# Changes to a minibinder against inorganic pyrophosphatase

The surface of inorganic pyrophosphatase covered by the binder combined a tyrosine-lined patch of strands, a cluster of acidic and basic side chains, and loops bearing phenylalanine and methionine. The 85-residue helical binder lay across it mainly through its second helix, with the first and third at the edges. All structures and binding outcomes here were computed, not measured.

Target sequence: MEEREAFWKAIEKLVRASNIVIDRPKGTAHPRFPDFIYKIDYGYLENTSSMDQGGIDVWVGTDSRKQIDAIMCIVDLMKRDSEIKILIGCTEEEKEIVCQTHNETEYMKGILIRR

Starting binder sequence: GHVYSKYELRQIDNVKEGIKEYKEKAKKAKSKEEIEALIADFVMIGILHFMDYPSQIKNGVLSDEALDKLSDMFQSFIDYLRSLL

This is the structural model for those sequences.
């Protein structure tokens, strides 16, 4: 229980200390698959590093509180890696959309973990 | 010529293996609807595969040459699957 709260406080501290870069804005088309339109802002934390040495990925929802209350834990069988994606300001509907997106193929599966 | 990093070669090889698997699925398909489902699946695999590349490119993990190669591999195979319709 104390470890859970410490974890979420660490995630929150990381996010609040980072510049968020949105490189896939809500409502825009995927540059390589233009029929796919992003339903939620997607980007990364600048000056952070994930397993693939890119920045830690984030989905940014529409709740003005910008609460940090969920993550996706993902296994990617095409890239053969795993990673965490942080949900920031996502409504319950937006959390469901994120979870569905990362479970649509047999080559990527994830679980949504709520705070 | 361009020299790919170990990481870039591994991604290219992983995509080759996925393409090989989907070629086998396509050989077993018994209808146009099954081929259309494989196309939709592989398109979504591509969408998800390319979502994270902007920060990897910014951090120097992927070169533009590797991105172009991977993009060509996905598009060529999707085009191949579409040709079976």
């Amino acid at each position: 229980m104390e470890e859970r709260e410490a974890f979420w406080k660490a995630i929150e501290k990381l996010v609040r200390a980072s510049n968020i870069v949105i490189d896939r804005p809500k409502g825009t088309a995927h540059p390589r698959f233009p029929d796919f339109i992003y339903k939620i802002d997607y980007g990364y934390l600048e000056n952070t590093s994930s397993m693939d040495q890119g920045g830690i990925d984030v989905w940014v929802g529409t709740d003005s509180r910008k609460q940090i209350d969920a993550i996706m834990c993902i296994v990617d069988l095409m890239k053969r890696d795993s990673e965490i994606k942080i949900l920031i300001g996502c409504t319950e509907e937006e959390k469901e959309i994120v979870c569905q997106t990362h479970n649509e193929t047999e080559y990527m599966k994830g679980i949504l973990i709520r705070r | 010529g361009h020299v790919y990093s170990k990481y870039e070669l591994r991604q290219i090889d992983n995509v080759k293996e996925g393409i090989k698997e989907y070629k086998e699925k396509a050989k077993k398909a018994k209808s146009k609807e099954e081929i259309e489902a494989l196309i939709a699946d592989f398109v979504m695999i591509g969408i998800l595969h390319f979502m994270d590349y902007p920060s990897q490119i910014k951090n120097g993990v992927l070169s533009d040459e590797a991105l172009d190669k991977l993009s060509d591999m996905f598009q060529s195979f999707i085009d191949y699957l579409r040709s079976l319709l």

Each trial changed the binder and was compared with the working design, the best one up to that point.

## Trial 1: N14F/I47N

The binder carrying N14F/I47N was predicted to bind far less well than the starting design. In helix 1, N14 had hydrogen-bonded to the backbone of target K79, whereas F14 lay against target M78, K79 and R80. In helix 2, I47 had nestled among target H30, F33 and F36. N47 kept F36 and bonded to target Y38, but lost the other rings and a backbone hydrogen bond to H30. A polar amide probably suited this aromatic patch poorly, though either change could have been responsible.

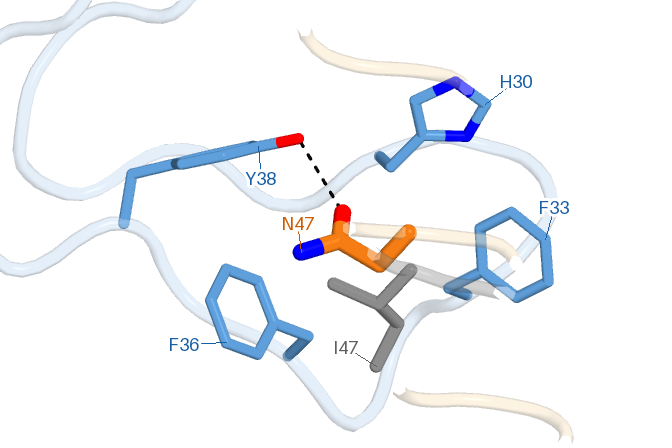
I47N beside target H30, F33, F36 and Y38, with the old side chain gray, the new one orange and target residues blue. These views use one predicted model apiece and draw its polar contacts as dashes; the text goes by what most predictions agree on, which may be fewer bonds.

## Trial 2: L48R/Q56Y/K58R

L48R/Q56Y/K58R seemed to diminish predicted affinity sharply. Binder R48 kept leucine's contact with target M108 and added others, including a salt bridge to target E104. Binder Y56 gave up a hydrogen bond to target D52 and leaned on target K79, while binder R58 traded a salt bridge to target E46 for contact with target Y44. The lost bonds, or the cost of burying a charge at position 48, may have outweighed the additions.

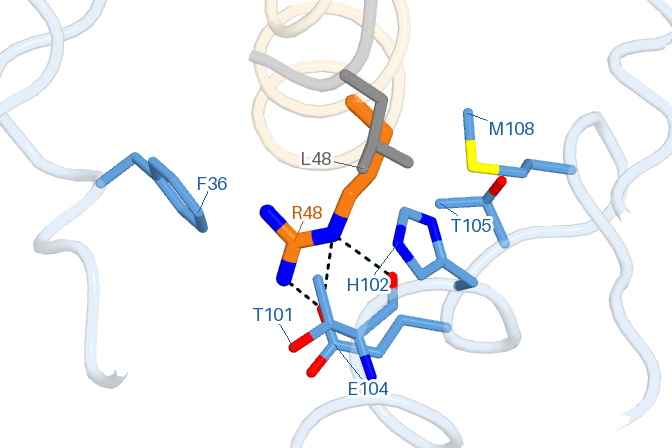
L48R with target F36, T101, E104 and M108.

## Trial 3: I45W/F50L/S55H

Against the working design, I45W/F50L/S55H was predicted to give a far poorer binder. Binder I45 had rested against target M78, T105 and Y107, F50 against target R32, and S55 against target Y44 and G54, with a hydrogen bond to the target G55 backbone. The variant could not be placed reliably, so its contacts were unknown. Crowding by the larger tryptophan or histidine was one possibility.

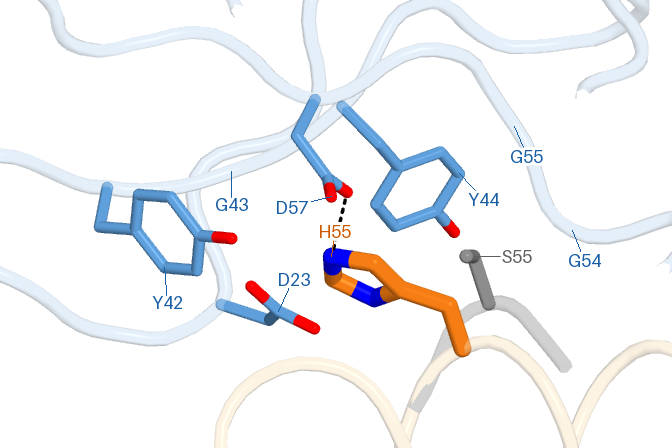
S55H with target Y44, G54 and G55.

## Trial 4: V43T

V43T rendered the binder more potent in the predictions and entered the working design. Threonine, like valine, sat against target F33. It has nearly the same branched shape with a hydroxyl replacing a methyl, but no new bond to the target appeared, so the contacts did not explain the gain.

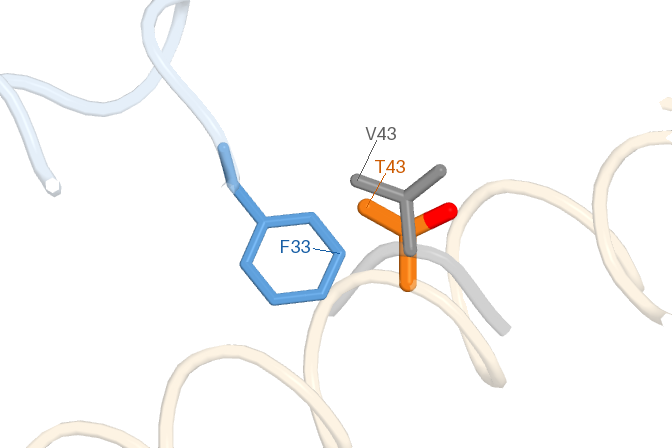
V43T beside target F33.

## Trial 5: D52A

The D52A mutation compromised predicted affinity and was dropped. Binder D52 had hydrogen-bonded to target Y42 and formed a salt bridge with target K85, while lying close to the acidic target residues D52, D57 and E83. Alanine removed that like-charge crowding, but also the bonds, and only grazed the site. The carboxylate apparently earned more than it cost.

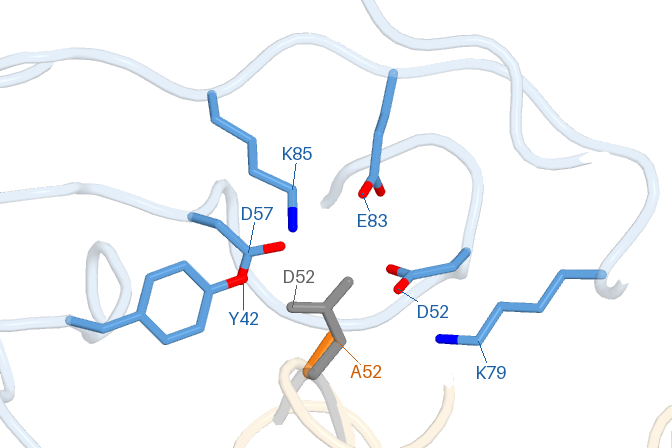
D52A among target Y42, D52, D57, K79, E83 and K85.

## Trial 6: Y22F/K58R

The binder carrying Y22F/K58R matched the working design in predicted binding and was not kept. Binder F22 still lay against target Y107, and binder R58 preserved the salt bridge to target E46. Both changes retained the relevant chemistry, a ring and a positive charge. This suggested that K58R alone had not caused the loss in trial 2.

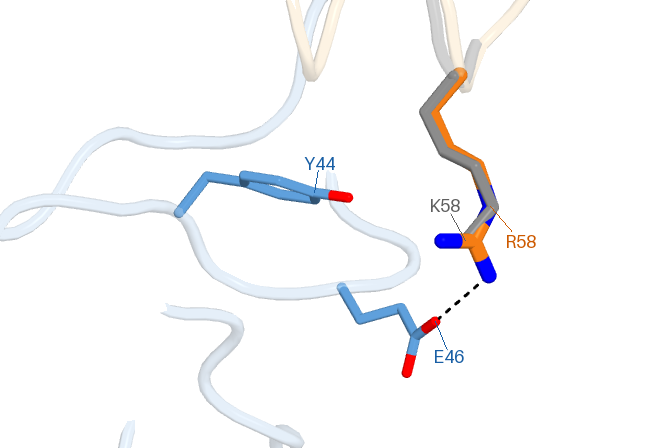
K58R with target Y44 and E46.

## Trial 7: F50Y/Q56V

F50Y/Q56V seemed to reduce predicted affinity greatly. Binder F50 had touched target R32 and bonded through its backbone to target R24; Y50 lost both and only brushed target H30. Binder V56 stayed against target D52 but could not hydrogen-bond to it as glutamine had. The added hydroxyl may have fitted poorly at position 50, although the changes were not tested separately.

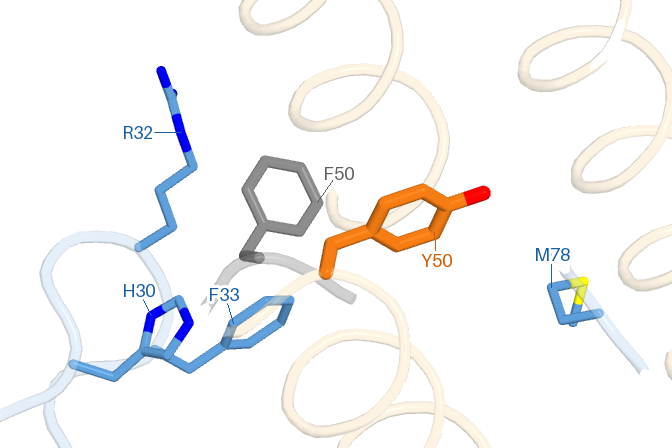
F50Y with target H30, R32 and F33.

## Trial 8: F50L/M51Q

Against the working design, F50L/M51Q was predicted to give a better binder, and both changes were carried forward. Binder L50 kept the backbone bond to target R24 and the contact with R32, and also reached H30. Binder M51 had lain among target Y38, Y42 and W59; Q51 left W59 but hydrogen-bonded to both tyrosines. An amide plausibly suited their hydroxyls, though the credit belonged to the pair. F50L now looked an unlikely sole cause of the loss in trial 3.

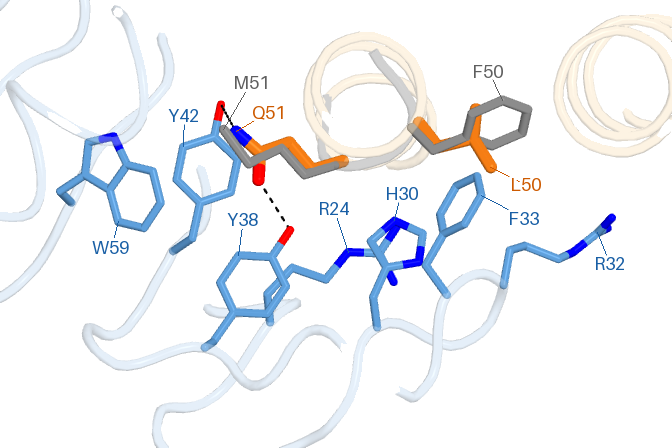
M51Q and F50L with target R24, H30, R32, Y38, Y42 and W59.

## Trial 9: D41E/F42D

D41E/F42D rendered the binder less potent in the predictions. Binder D41 had hydrogen-bonded to target T105 and the backbone of target E106; the longer E41 kept only the latter bond. Binder F42 had just grazed target M78, and D42 made no lasting contact. Replacing a hydrophobic ring with a charge may have disturbed the binder's own packing.

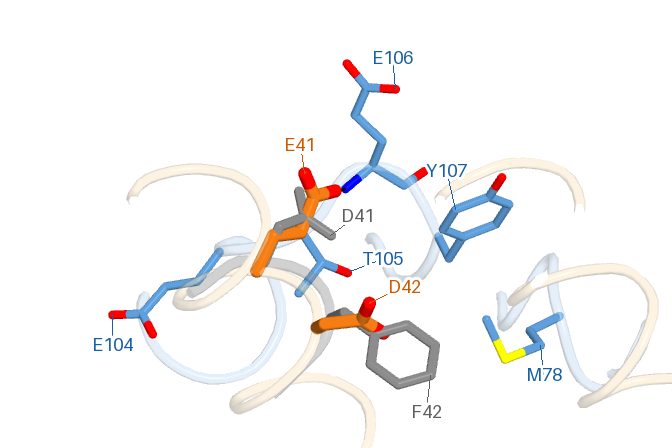
D41E and F42D with target M78, T105 and E106.

## Trial 10: Y22F/F42Q/F74L

The Y22F/F42Q/F74L mutations severely compromised predicted affinity. Binder F22 stayed against target Y107 and reached M78, but lost the hydrogen bond that Y22 had by then formed with target T105. Binder Q42 only skimmed target M78, and L74 in helix 3 lost phenylalanine's contact with it. Since Y22F had been tolerated earlier, suspicion fell on removing the rings at 42 and 74, which may have supported the helices near M78.

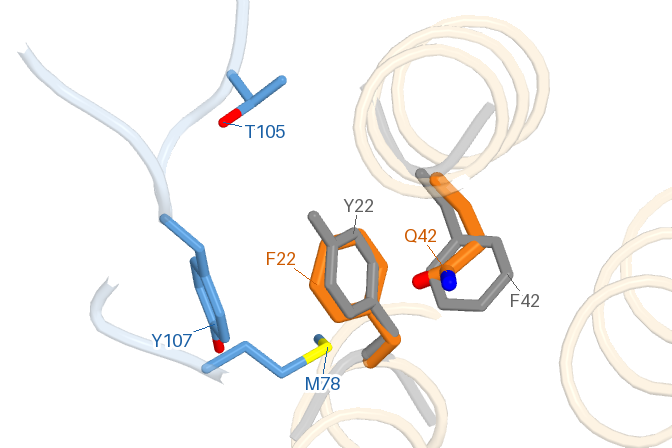
Y22F and F42Q with target M78, T105 and Y107.

## Trial 11: H49E

The binder carrying H49E was predicted to bind about as well as the working design, which stayed as it was. Binder H49 had hydrogen-bonded to target D76 and touched M78 and K79. Glutamate formed a salt bridge with target K79, but lost M78 and put a negative charge near D76. These effects appeared to cancel.

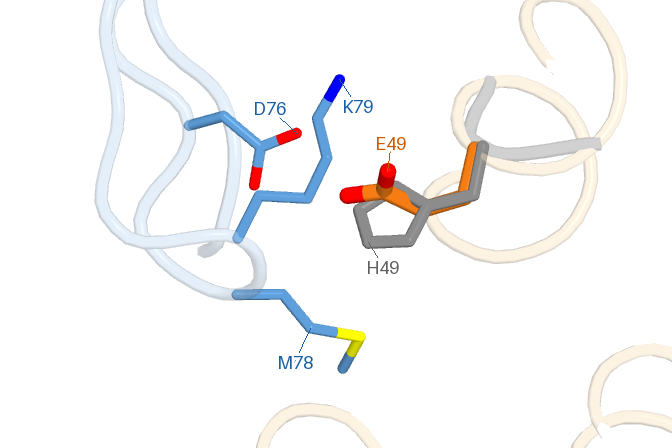
H49E with target D76, M78 and K79.

## Trial 12: D41E/Q56L

D41E/Q56L seemed to leave predicted affinity intact and was not adopted. Binder E41 again lost the hydrogen bond to target T105 while keeping the one to the E106 backbone. Binder L56 remained against target D52 and G54 without glutamine's hydrogen bond. Neither lost bond looked essential, which pointed toward F42D in trial 9 and away from the missing bond at position 56 in trials 2 and 7.

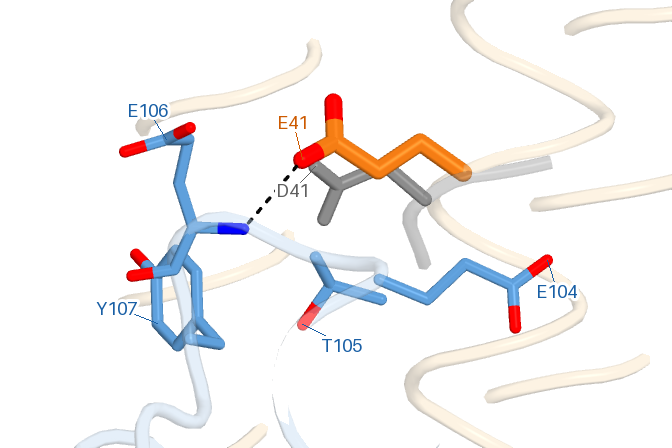
D41E with target E104, T105, E106 and Y107.

## Trial 13: K25L/Q51R

Against the working design, K25L/Q51R was predicted to give a much poorer binder. Binder K25 had formed a salt bridge with target E106 and touched Y107, and leucine did neither. Binder R51 lay among target Y38, Y42 and W59, but lost the tyrosine hydrogen bonds and brought a positive charge near target K85. Both changes worsened the charge pairing, so either could have contributed.

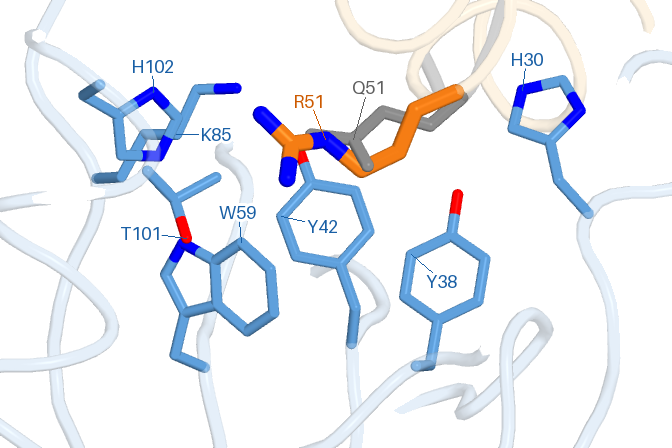
Q51R with target Y38, Y42, W59 and K85.

## Trial 14: V15Y/D41Q/H49Q

V15Y/D41Q/H49Q rendered the binder far less potent in the predictions. Binder Y15 pressed against target M78 and K79, where valine had only grazed M78. Binder Q41 lost the bonds to target T105 and E106, and binder Q49 kept only target K79. Crowding at position 15, or losing the E106 backbone bond that both acids at 41 had made, could have explained the drop.

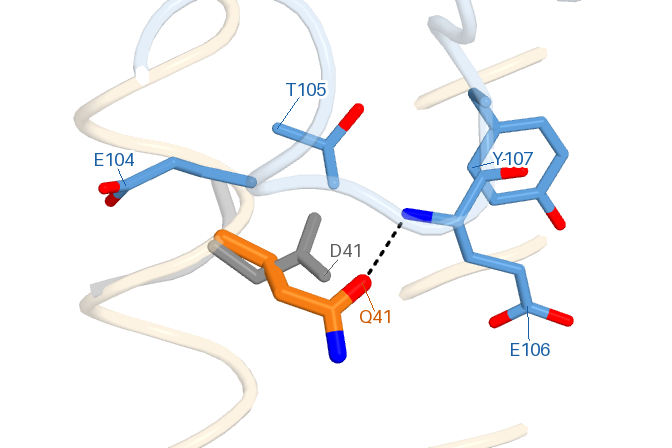
D41Q with target E104, T105 and E106.

## Trial 15: H49Q/S71D

The H49Q/S71D mutations left predicted affinity about the same and were not kept. Binder Q49 lost target M78 but this time held the hydrogen bond to target D76, making it a less likely culprit in trial 14. In helix 3, D71 formed a salt bridge with target R32, which serine had only brushed. Binder L50 meanwhile lost its backbone bond to target R24, perhaps offsetting the new pairing.

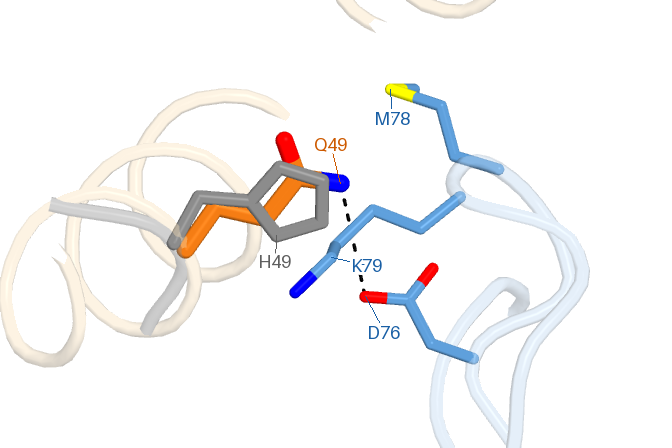
H49Q with target D76, M78 and K79.

## Trial 16: V15A/E21T/S71R

The binder carrying V15A/E21T/S71R underperformed the working design in predicted binding. Binder A15, like valine, scarcely reached target M78. The short T21 lost glutamate's hydrogen bond to target Y107. Binder R71 placed a positive charge beside target R32, and the salt bridge from binder D68 to that arginine disappeared. Repulsion and the lost bonds were plausible causes.

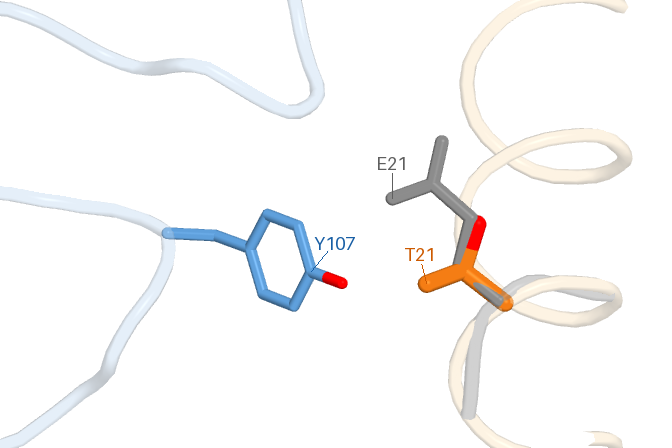
E21T beside target Y107.

## Trial 17: A40K/I45T/Y53S

A40K/I45T/Y53S seemed to enhance predicted affinity, and all three changes joined the working design. Binder T45 kept isoleucine's contacts with target M78 and Y107, gave up M108, and hydrogen-bonded to target T105. A small, branched side chain with a hydroxyl may have suited this partly polar spot. Neither residue at binder position 40 engaged the target, and binder S53 only brushed target R24, where tyrosine had made no lasting contact. I45T offered the clearest explanation but was not isolated.

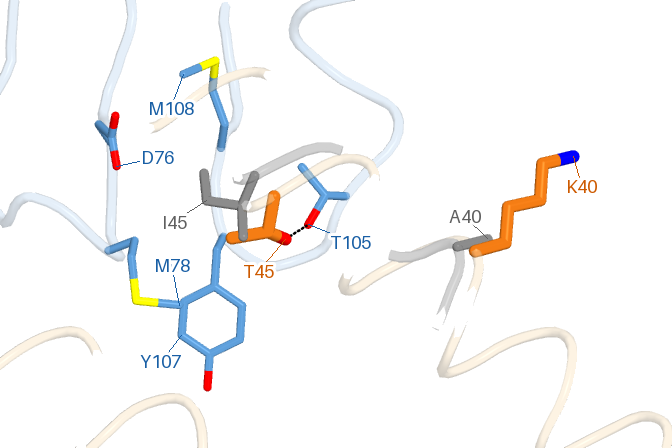
I45T and A40K with target M78, T105, Y107 and M108.

## Trial 18: G18L

Against the working design, G18L was predicted to give a poorer binder and was dropped. Leucine made firm contact with target M78 and Y107, which glycine had hardly reached. However, binder Q11 lost target K79, and binder N14 lost target R80 and its bond to the K79 backbone. The added bulk probably nudged helix 1 out of place.

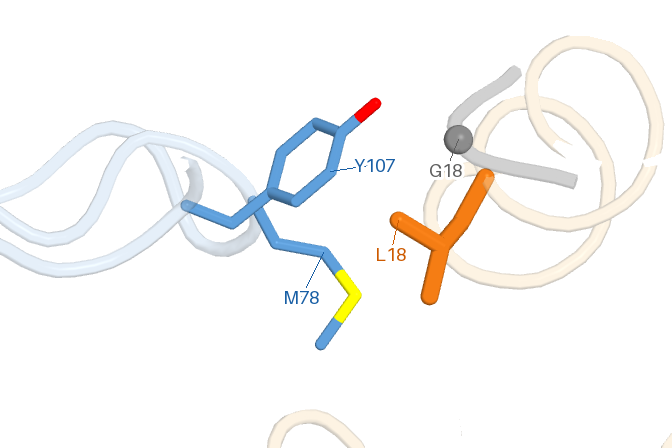
G18L with target M78 and Y107.

## The resulting design

The best design came from trial 17 and carried A40K/V43T/I45T/F50L/M51Q/Y53S. It was predicted to bind far better than the starting design, with a confidently modelled interface.

Final binder sequence: GHVYSKYELRQIDNVKEGIKEYKEKAKKAKSKEEIEALIKDFTMTGILHLQDSPSQIKNGVLSDEALDKLSDMFQSFIDYLRSLL

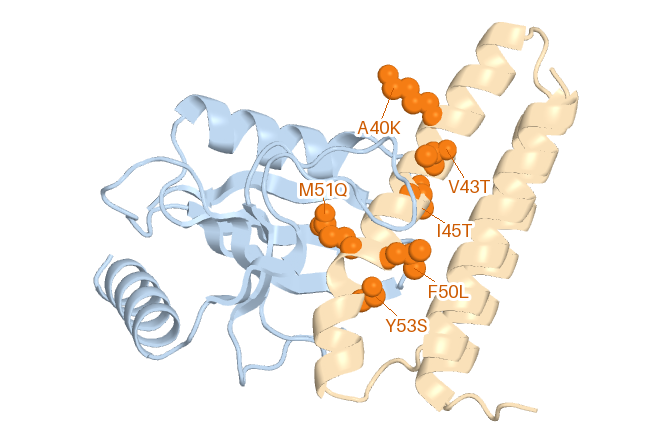
The whole final complex, with the target pale blue, the binder pale orange and side chains that differ from the start as orange spheres.

## What this target wanted from a binder

The predictions favored an interface carried by helix 2. At its polar center, binder Q51 bonded to target Y38 and Y42, and the acid at binder 52 paired with target K79 and K85. Binder T43 and the hydrophobic M44, I47, L48 and L50 covered target R32, F33, F36 and M108. The small hydroxyl-bearing T45 and S55 bonded to target T105 and the G55 backbone, and an acid at binder 41 held the target E106 backbone.

At the edges, the favored designs kept binder N14 against the target K79 backbone, E21 and a ring at 22 against target Y107, and positive charges at 25 and 58 facing target E106 and E46. Binder position 49 accepted glutamate or glutamine, and 56 accepted leucine.

The clearest things to avoid were alanine at binder 52 and leucine at 18, each tested alone. Combined changes also argued, less firmly, against arginine at 48, 51 or 71, large rings at 14, 15, 45 or 55, asparagine at 47, tyrosine at 50, and loss of the phenylalanines at 42 and 74. Overall, the predictions favored modest side chains with well-matched polar partners over added bulk.